The starting design is a nanobody that sits against a mostly helical face of its target, an Fe2OG dioxygenase domain-containing protein.

Target sequence: MLLATRFAGATRHPSPLVELWSMPGFLDPGECDILMRYIDANRRPSQIAYGAADARTSETCAFDPAAPVVQLLDLRLSLLLGIAPTLGEPIQGQRYGQGQEYRLHHDYFEPHHPDAGTHASRCGNRTWTAMIYLNEPEEGGETHFAYLEEAFIPRQGTILCWNNIGADGRANRYTLHAGRPVTRGSKYIVTKWYRERDWAGTSPAAGAPRPARRHSGKRRR

Starting nanobody: QVQLQESGGGLVQPGGSLRLSCAASGDILEILLMGWYRQAPGHQRELVAVKITSDRTYYTESVKGRFTISRDNARKMVYLQMNSLKPEDTAVYYCNALILLRRGGRDVIGNYWGQGTQVTVSS

Predicted complex (target, then binder):
Amino acid sequence: MLLATRFAGATRHPSPLVELWSMPGFLDPGECDILMRYIDANRRPSQIAYGAADARTSETCAFDPAAPVVQLLDLRLSLLLGIAPTLGEPIQGQRYGQGQEYRLHHDYFEPHHPDAGTHASRCGNRTWTAMIYLNEPEEGGETHFAYLEEAFIPRQGTILCWNNIGADGRANRYTLHAGRPVTRGSKYIVTKWYRERDWAGTSPAAGAPRPARRHSGKRRR
Amino acid sequence: QVQLQESGGGLVQPGGSLRLSCAASGDILEILLMGWYRQAPGHQRELVAVKITSDRTYYTESVKGRFTISRDNARKMVYLQMNSLKPEDTAVYYCNALILLRRGGRDVIGNYWGQGTQVTVSS
């Protein structure tokens, strides 16, 4: 176990283009089973923020945020990513049946898209995605990152986390990815999208502001 | 339809013990998990302990080693054994369950709460 407070026990993908972390066994099989059964009982056709209606053909479950399995998951995600649960959208569950997919997309809202301002104005843009596989489909369902030339095979209980916004505060285009079609069986996942500001409202004002004194290594050449 | 009823609360001295019980009743197909939350005056409701159907059990840090959650699935009961009680444990304790039930020919999962039982730890 490394001593870093964020992503303790997780493995960083070696690409410099995306801060992509993975950890097998983030959820155990019993936790995954409860979440899958919750999804099965409460799912409905997925929606997308903008773009072609058939780009995302899965089914979505909006969990009750007061359910203990959801609260425990939020706490564990917060400990892993170092981000408060309220700086994110409510956790969603998704199911992909045979033939269903989520075509190439970014999770962040496009800075100059005509409709992006509507989705970003509430709580800012999406900063991080945490995605957990709840099962392993018989075939297909990989998470494919186009610029990494990497497809992640679903493994029950494995989490993936990636930075939609780079350290410079700009949208990270290298996070372009797809949920490949499930060709046999089904795929269940949960997703948490973190935001720049509190989902439930505006972040509380910090105490007395401290002037930011930059020690930055800005070098002119 | 579905009811959760807590019992076993009361007044106890510091260092003492209480055992809370919660009975689930109604048209229940399966209880997926059960747990305990608590709410002290002026505080938000907080998770105390959860018994998942698997072998995983969660306790909030302040109660680890002192509280034990257990389930009796046949009787649809969950228990919270509270030992070495402290004044900080004073709260209303709520039973919570995620429950599968049949409604209109379809399976439905809902999150249910009991009415609460007062625990007071005071000299």

Residues are numbered sequentially along each chain, not by an antibody scheme. The binder's L33, Y37, L47, V50, Y58 and N96 gather around the target's I34, P68, Q71 and L72. From CDR3, L98 and I109 meet the target helix bearing Y38, and N111 reaches the target loop at D64. Salt bridges join binder E30 to target R37, and binder R56 to target D28 and E31.

All structures and binding effects here are predicted by computation, and none has been measured. Each variant is built on the best design so far, called the template.

Problem: In the binder, L33 of CDR1 rests against target I34 and P68, while L100 of CDR3 only grazes target R37. What do L33Y and L100P do together?

Solution: They bring a large predicted loss, and the binder can no longer be placed reliably. Tyrosine may crowd the interface, or proline may distort CDR3, but the pair does not separate these effects.

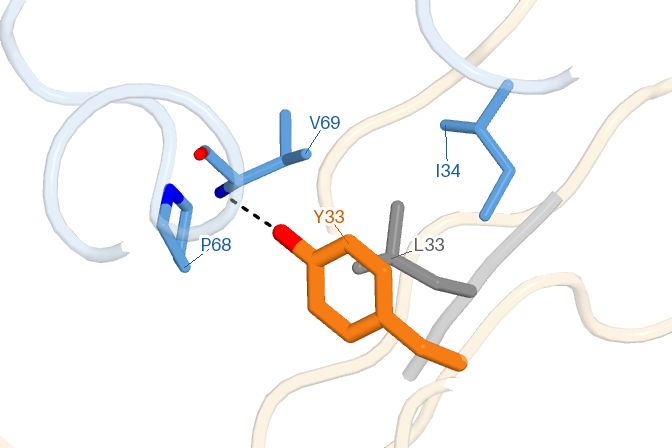
L33Y beside target I34, P68 and V69, with the old side chain in gray, the new one in orange and target residues in blue. Only one of the repeated predictions is pictured each time, with dashes for its possible hydrogen bonds; the text counts only contacts that most of the models share.

Problem: Binder I109, in CDR3, lies across target R37, Y38 and A41. How does I109Q fare?

Solution: It underperforms badly in silico, and no dependable binding position emerges. The ring of Y38, the methyl of A41 and the stem of R37 probably form a greasy patch that suits isoleucine far better than a polar amide.

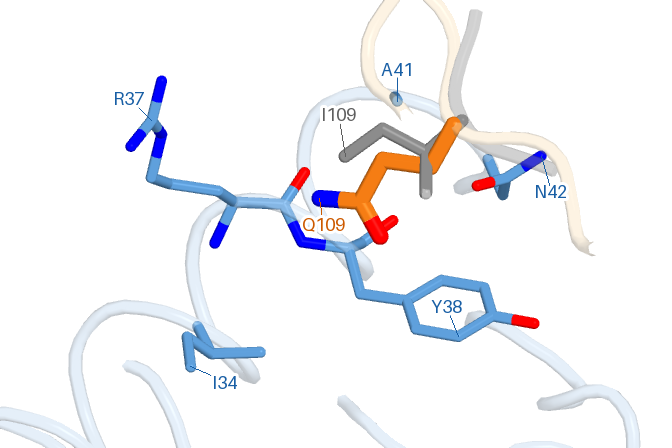
I109Q with target I34, R37, Y38, A41 and N42.

Problem: Neither T57 in the binder's CDR2 nor G110 in its CDR3 keeps a regular contact with the target. What follows from T57I with G110D?

Solution: The pair is computed to be favorable, and both swaps enter the template. The new residues also lack lasting contacts, so the interface does not explain the gain. An effect on loop shape is possible, from either swap.

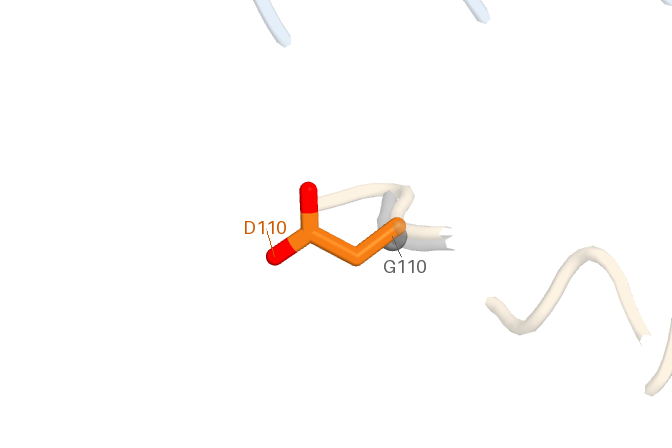
G110D, with no target residue near enough to be drawn.

Problem: Binder R56 in CDR2 forms salt bridges with target D28 and E31, close to the positive target R76. Binder L98 leans on target Y38. What happens with R56I and L98V?

Solution: By the model, this variant is much less likely to bind. Its placement is uncertain, so new contacts cannot be read. Isoleucine cannot pair with the acids and valine may fall short of Y38, and either could be responsible.

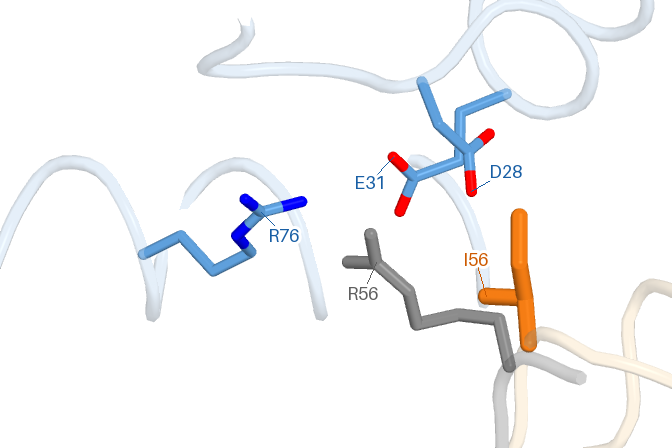
R56I near target D28, E31 and R76.

Problem: Binder T53 in CDR2 touches target G30, and binder N111 hydrogen-bonds to target D64 while resting on A67. Where do T53S and N111K lead?

Solution: The result is a large predicted loss, with no settled arrangement of the complex. Although lysine complements an aspartate's charge, it may be too long for this loop. The methyl lost from threonine could also matter.

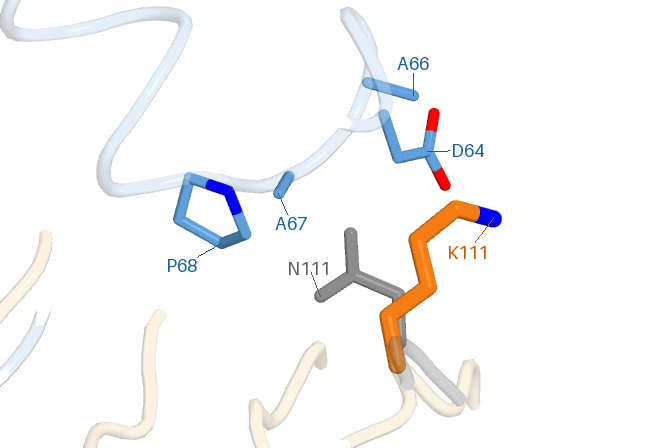
N111K beside target D64, A66, A67 and P68.

Problem: In the template, the ring of binder Y58 in CDR2 lies on target L72 and L75. What does Y58K do?

Solution: It is computed to be unfavorable. The lysine leaves the leucines for salt bridges with target D28 and E31, close to the like charge of target R76. Those ion pairs apparently do not repay the lost nonpolar contact.

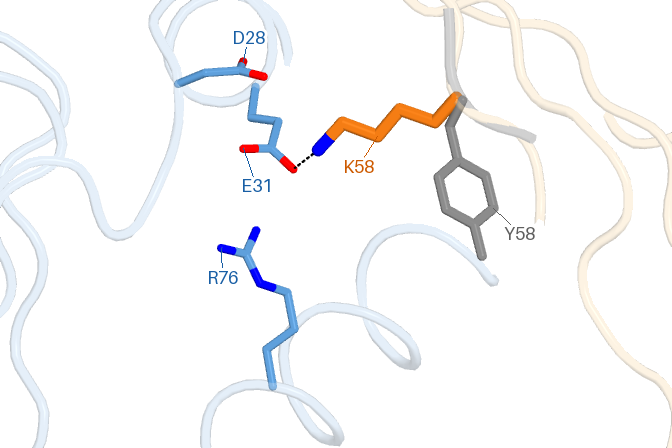
Y58K with target D28, E31 and R76.

Problem: Binder N96, at the base of CDR3, sits against target P68. How does N96M compare?

Solution: This variant underperforms in silico. Methionine still touches P68, but a backbone hydrogen bond between binder I109 and target N42 disappears. The longer side chain may nudge CDR3 without adding useful contact.

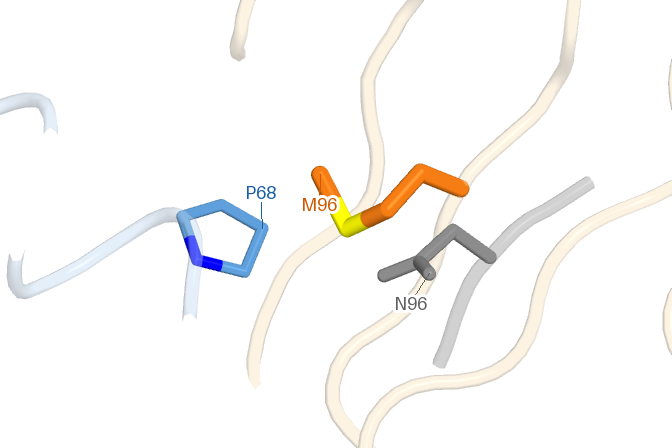
N96M next to target P68.

Problem: In the binder's CDR2, V50 now touches target P68, and Y58 covers target L72 and L75. What comes of V50F with Y58W?

Solution: Together they give a predicted gain and join the template. F50 spans target P68 and L72, while W58 keeps both leucines. Binder L47 adds contact with target Q71, binder L98 with target V69, and binder N111 bonds to the backbone of target A66. Binder Y37 lets go of target A66 and P68, and the I109 backbone bond to target N42 is lost. Fuller coverage of the nonpolar surface is a plausible reason, though this comparison cannot credit either swap alone.

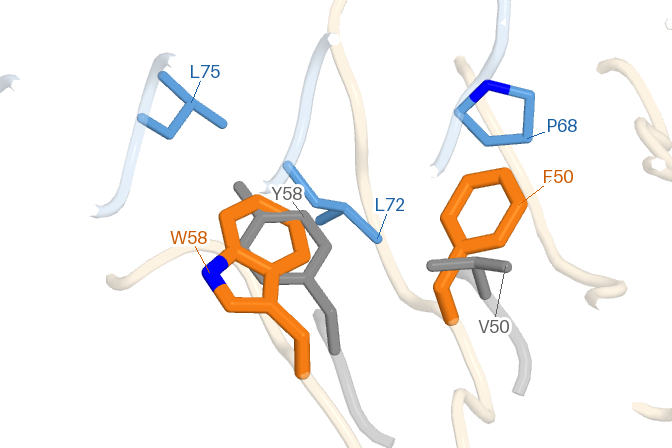
V50F and Y58W with target P68, L72 and L75.

Problem: Binder I52 in CDR2 contacts target E31 and L72, and binder N111 bonds to the backbone of target A66 while touching A67. What is the effect of I52V and N111L?

Solution: The pair is computed to be strongly unfavorable, leaving no trustworthy pose. Leucine's side chain cannot make asparagine's hydrogen bond, and valine offers less surface than isoleucine. Either change might account for the result.

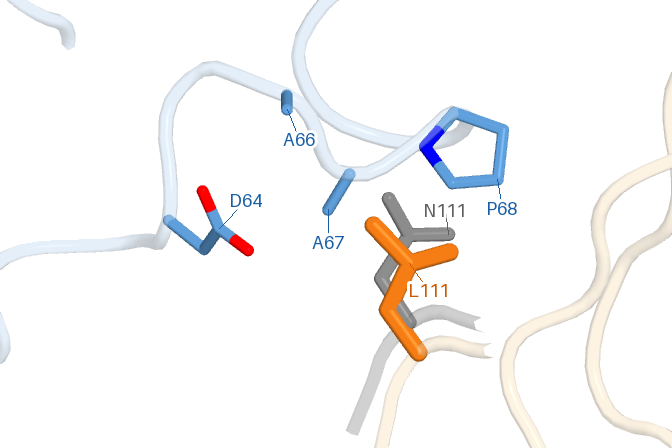
N111L beside target D64, A66, A67 and P68.

Problem: Binder F50 covers target P68 and L72, and nearby binder I52 meets target E31 and L72. How do F50A and I52L turn out?

Solution: They underperform by a wide margin in silico. A50 hardly reaches P68, and L52 lies on target V69 and L72. The hydrogen bonds from binder Y37 to target A66 and binder I109 to target N42 return, while binder L98 loses V69 and binder N111 loses its bond to A66. The gap left by the ring is a likely cause, although I52L may contribute.

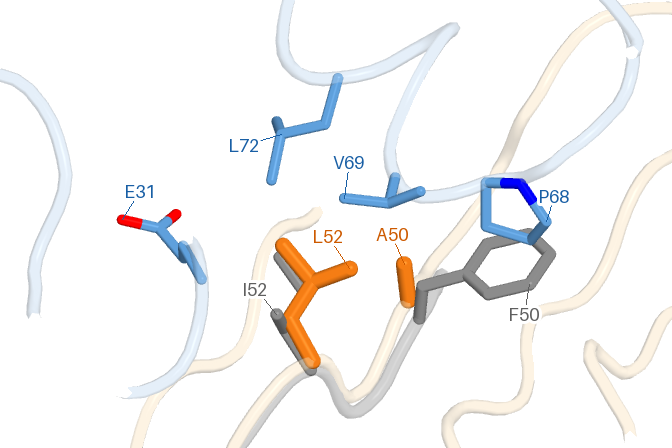
F50A and I52L with target E31, P68, V69 and L72.

Problem: Binder R56 now lies against target E31 and forms a salt bridge with it, still near target R76. What does R56Q change?

Solution: This single swap is a large predicted loss. Glutamine hydrogen-bonds to target D28, but the salt bridge is gone. Binder T53 parts from target G30 and binder L98 from target V69, while binder Y37 and I109 regain their bonds to target A66 and N42. Pairing with E31 seems to outweigh any repulsion from R76.

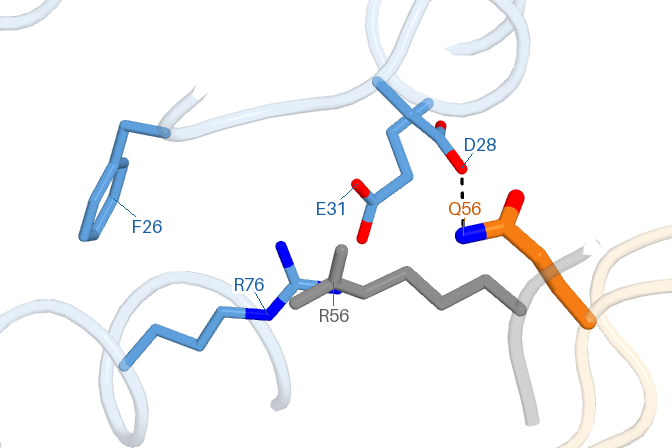
R56Q among target F26, D28, E31 and R76.

Problem: In the binder's CDR1, E30 pairs with target R37, and L33 rests on target P68 and V69. What about E30D with L33Y?

Solution: The model finds binding far less likely and cannot position the nanobody with confidence. Aspartate keeps the charge but may lack the reach. L33Y has now appeared in two large predicted losses, which casts suspicion on it without isolating it.

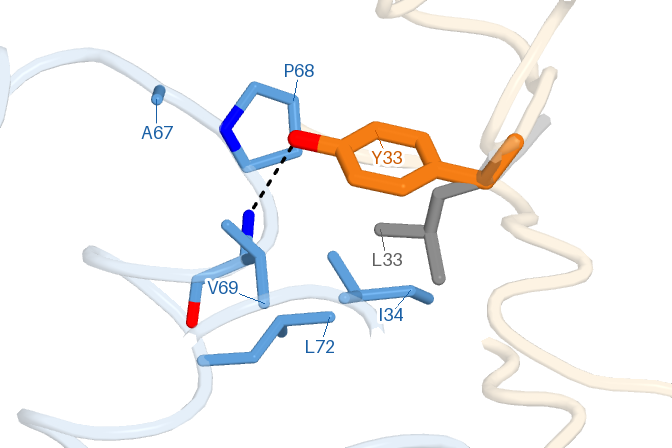
L33Y with target I34, A67, P68, V69 and L72.

Problem: Binder W58 lies over target L72 and L75. What happens when W58Y restores the original residue?

Solution: The variant outperforms the template in silico and replaces it. Tyrosine touches the same leucines, so the contacts do not explain the preference. The design now differs from the template that preceded V50F and Y58W only by F50, so phenylalanine earns the credit for the gain since then.

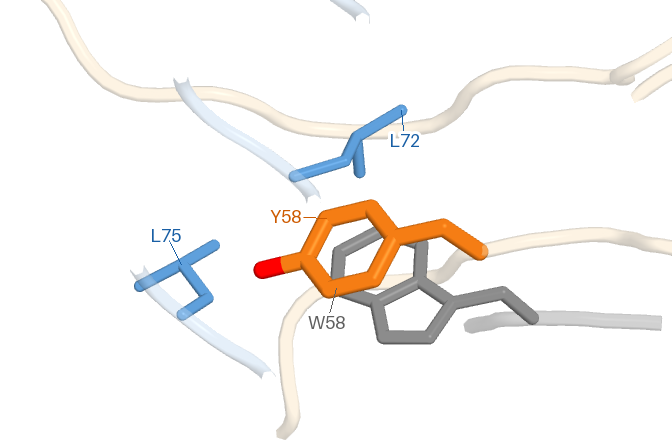
W58Y against target L72 and L75.

Problem: Binder L33 nestles among target I34, P68 and V69, while binder D110 has no lasting target contact. How do L33W and D110S fare?

Solution: They are computed to be highly unfavorable, and the binder finds no reliable seat. Tryptophan is plausibly too bulky here, as tyrosine may have been, though an indirect cost of D110S cannot be excluded.

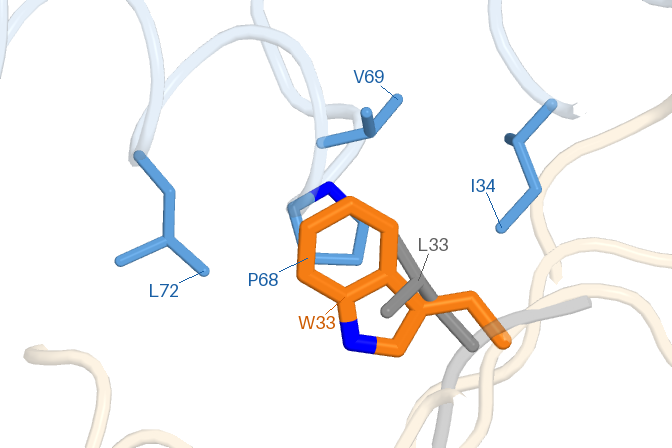
L33W with target I34, P68, V69 and L72.

The best design overall carries V50F, T57I and G110D. It far outperforms the start in silico, and its interface is predicted with confidence.

Final nanobody: QVQLQESGGGLVQPGGSLRLSCAASGDILEILLMGWYRQAPGHQRELVAFKITSDRIYYTESVKGRFTISRDNARKMVYLQMNSLKPEDTAVYYCNALILLRRGGRDVIDNYWGQGTQVTVSS

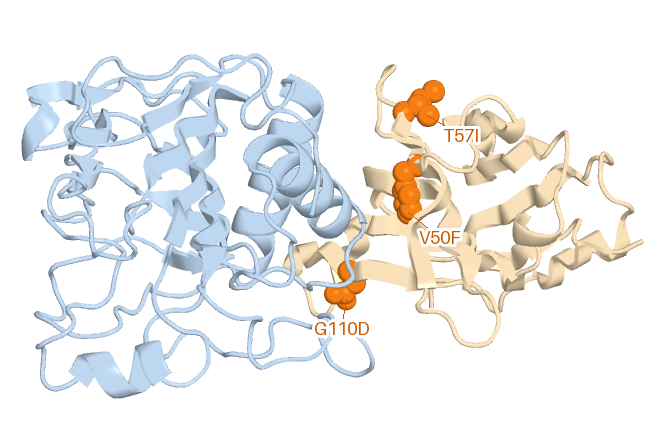
The whole final complex, with the target in pale blue, the binder in pale orange and side chains that differ from the start as orange spheres.

The predictions favor a binder that covers the target's nonpolar surface at P68, V69, L72 and L75, using phenylalanine at binder position 50 and tyrosine, ahead of tryptophan or lysine, at 58. Binder L33, L47, I52 and L98 complete that cover, and binder Y37 hydrogen-bonds to target Q71. Single swaps also support a nonpolar I109 against the target's Y38 helix, a positive R56 facing target E31, and a compact N96 in preference to methionine.

On weaker evidence from paired swaps, the predictions favor keeping binder E30 for target R37 and binder N111 for the target's A66 backbone. They similarly argue against large aromatics at binder position 33, alanine at 50 and proline at 100. Above all, they disfavor trading a fitted nonpolar contact for a polar or charged side chain, or giving up the arginine at 56.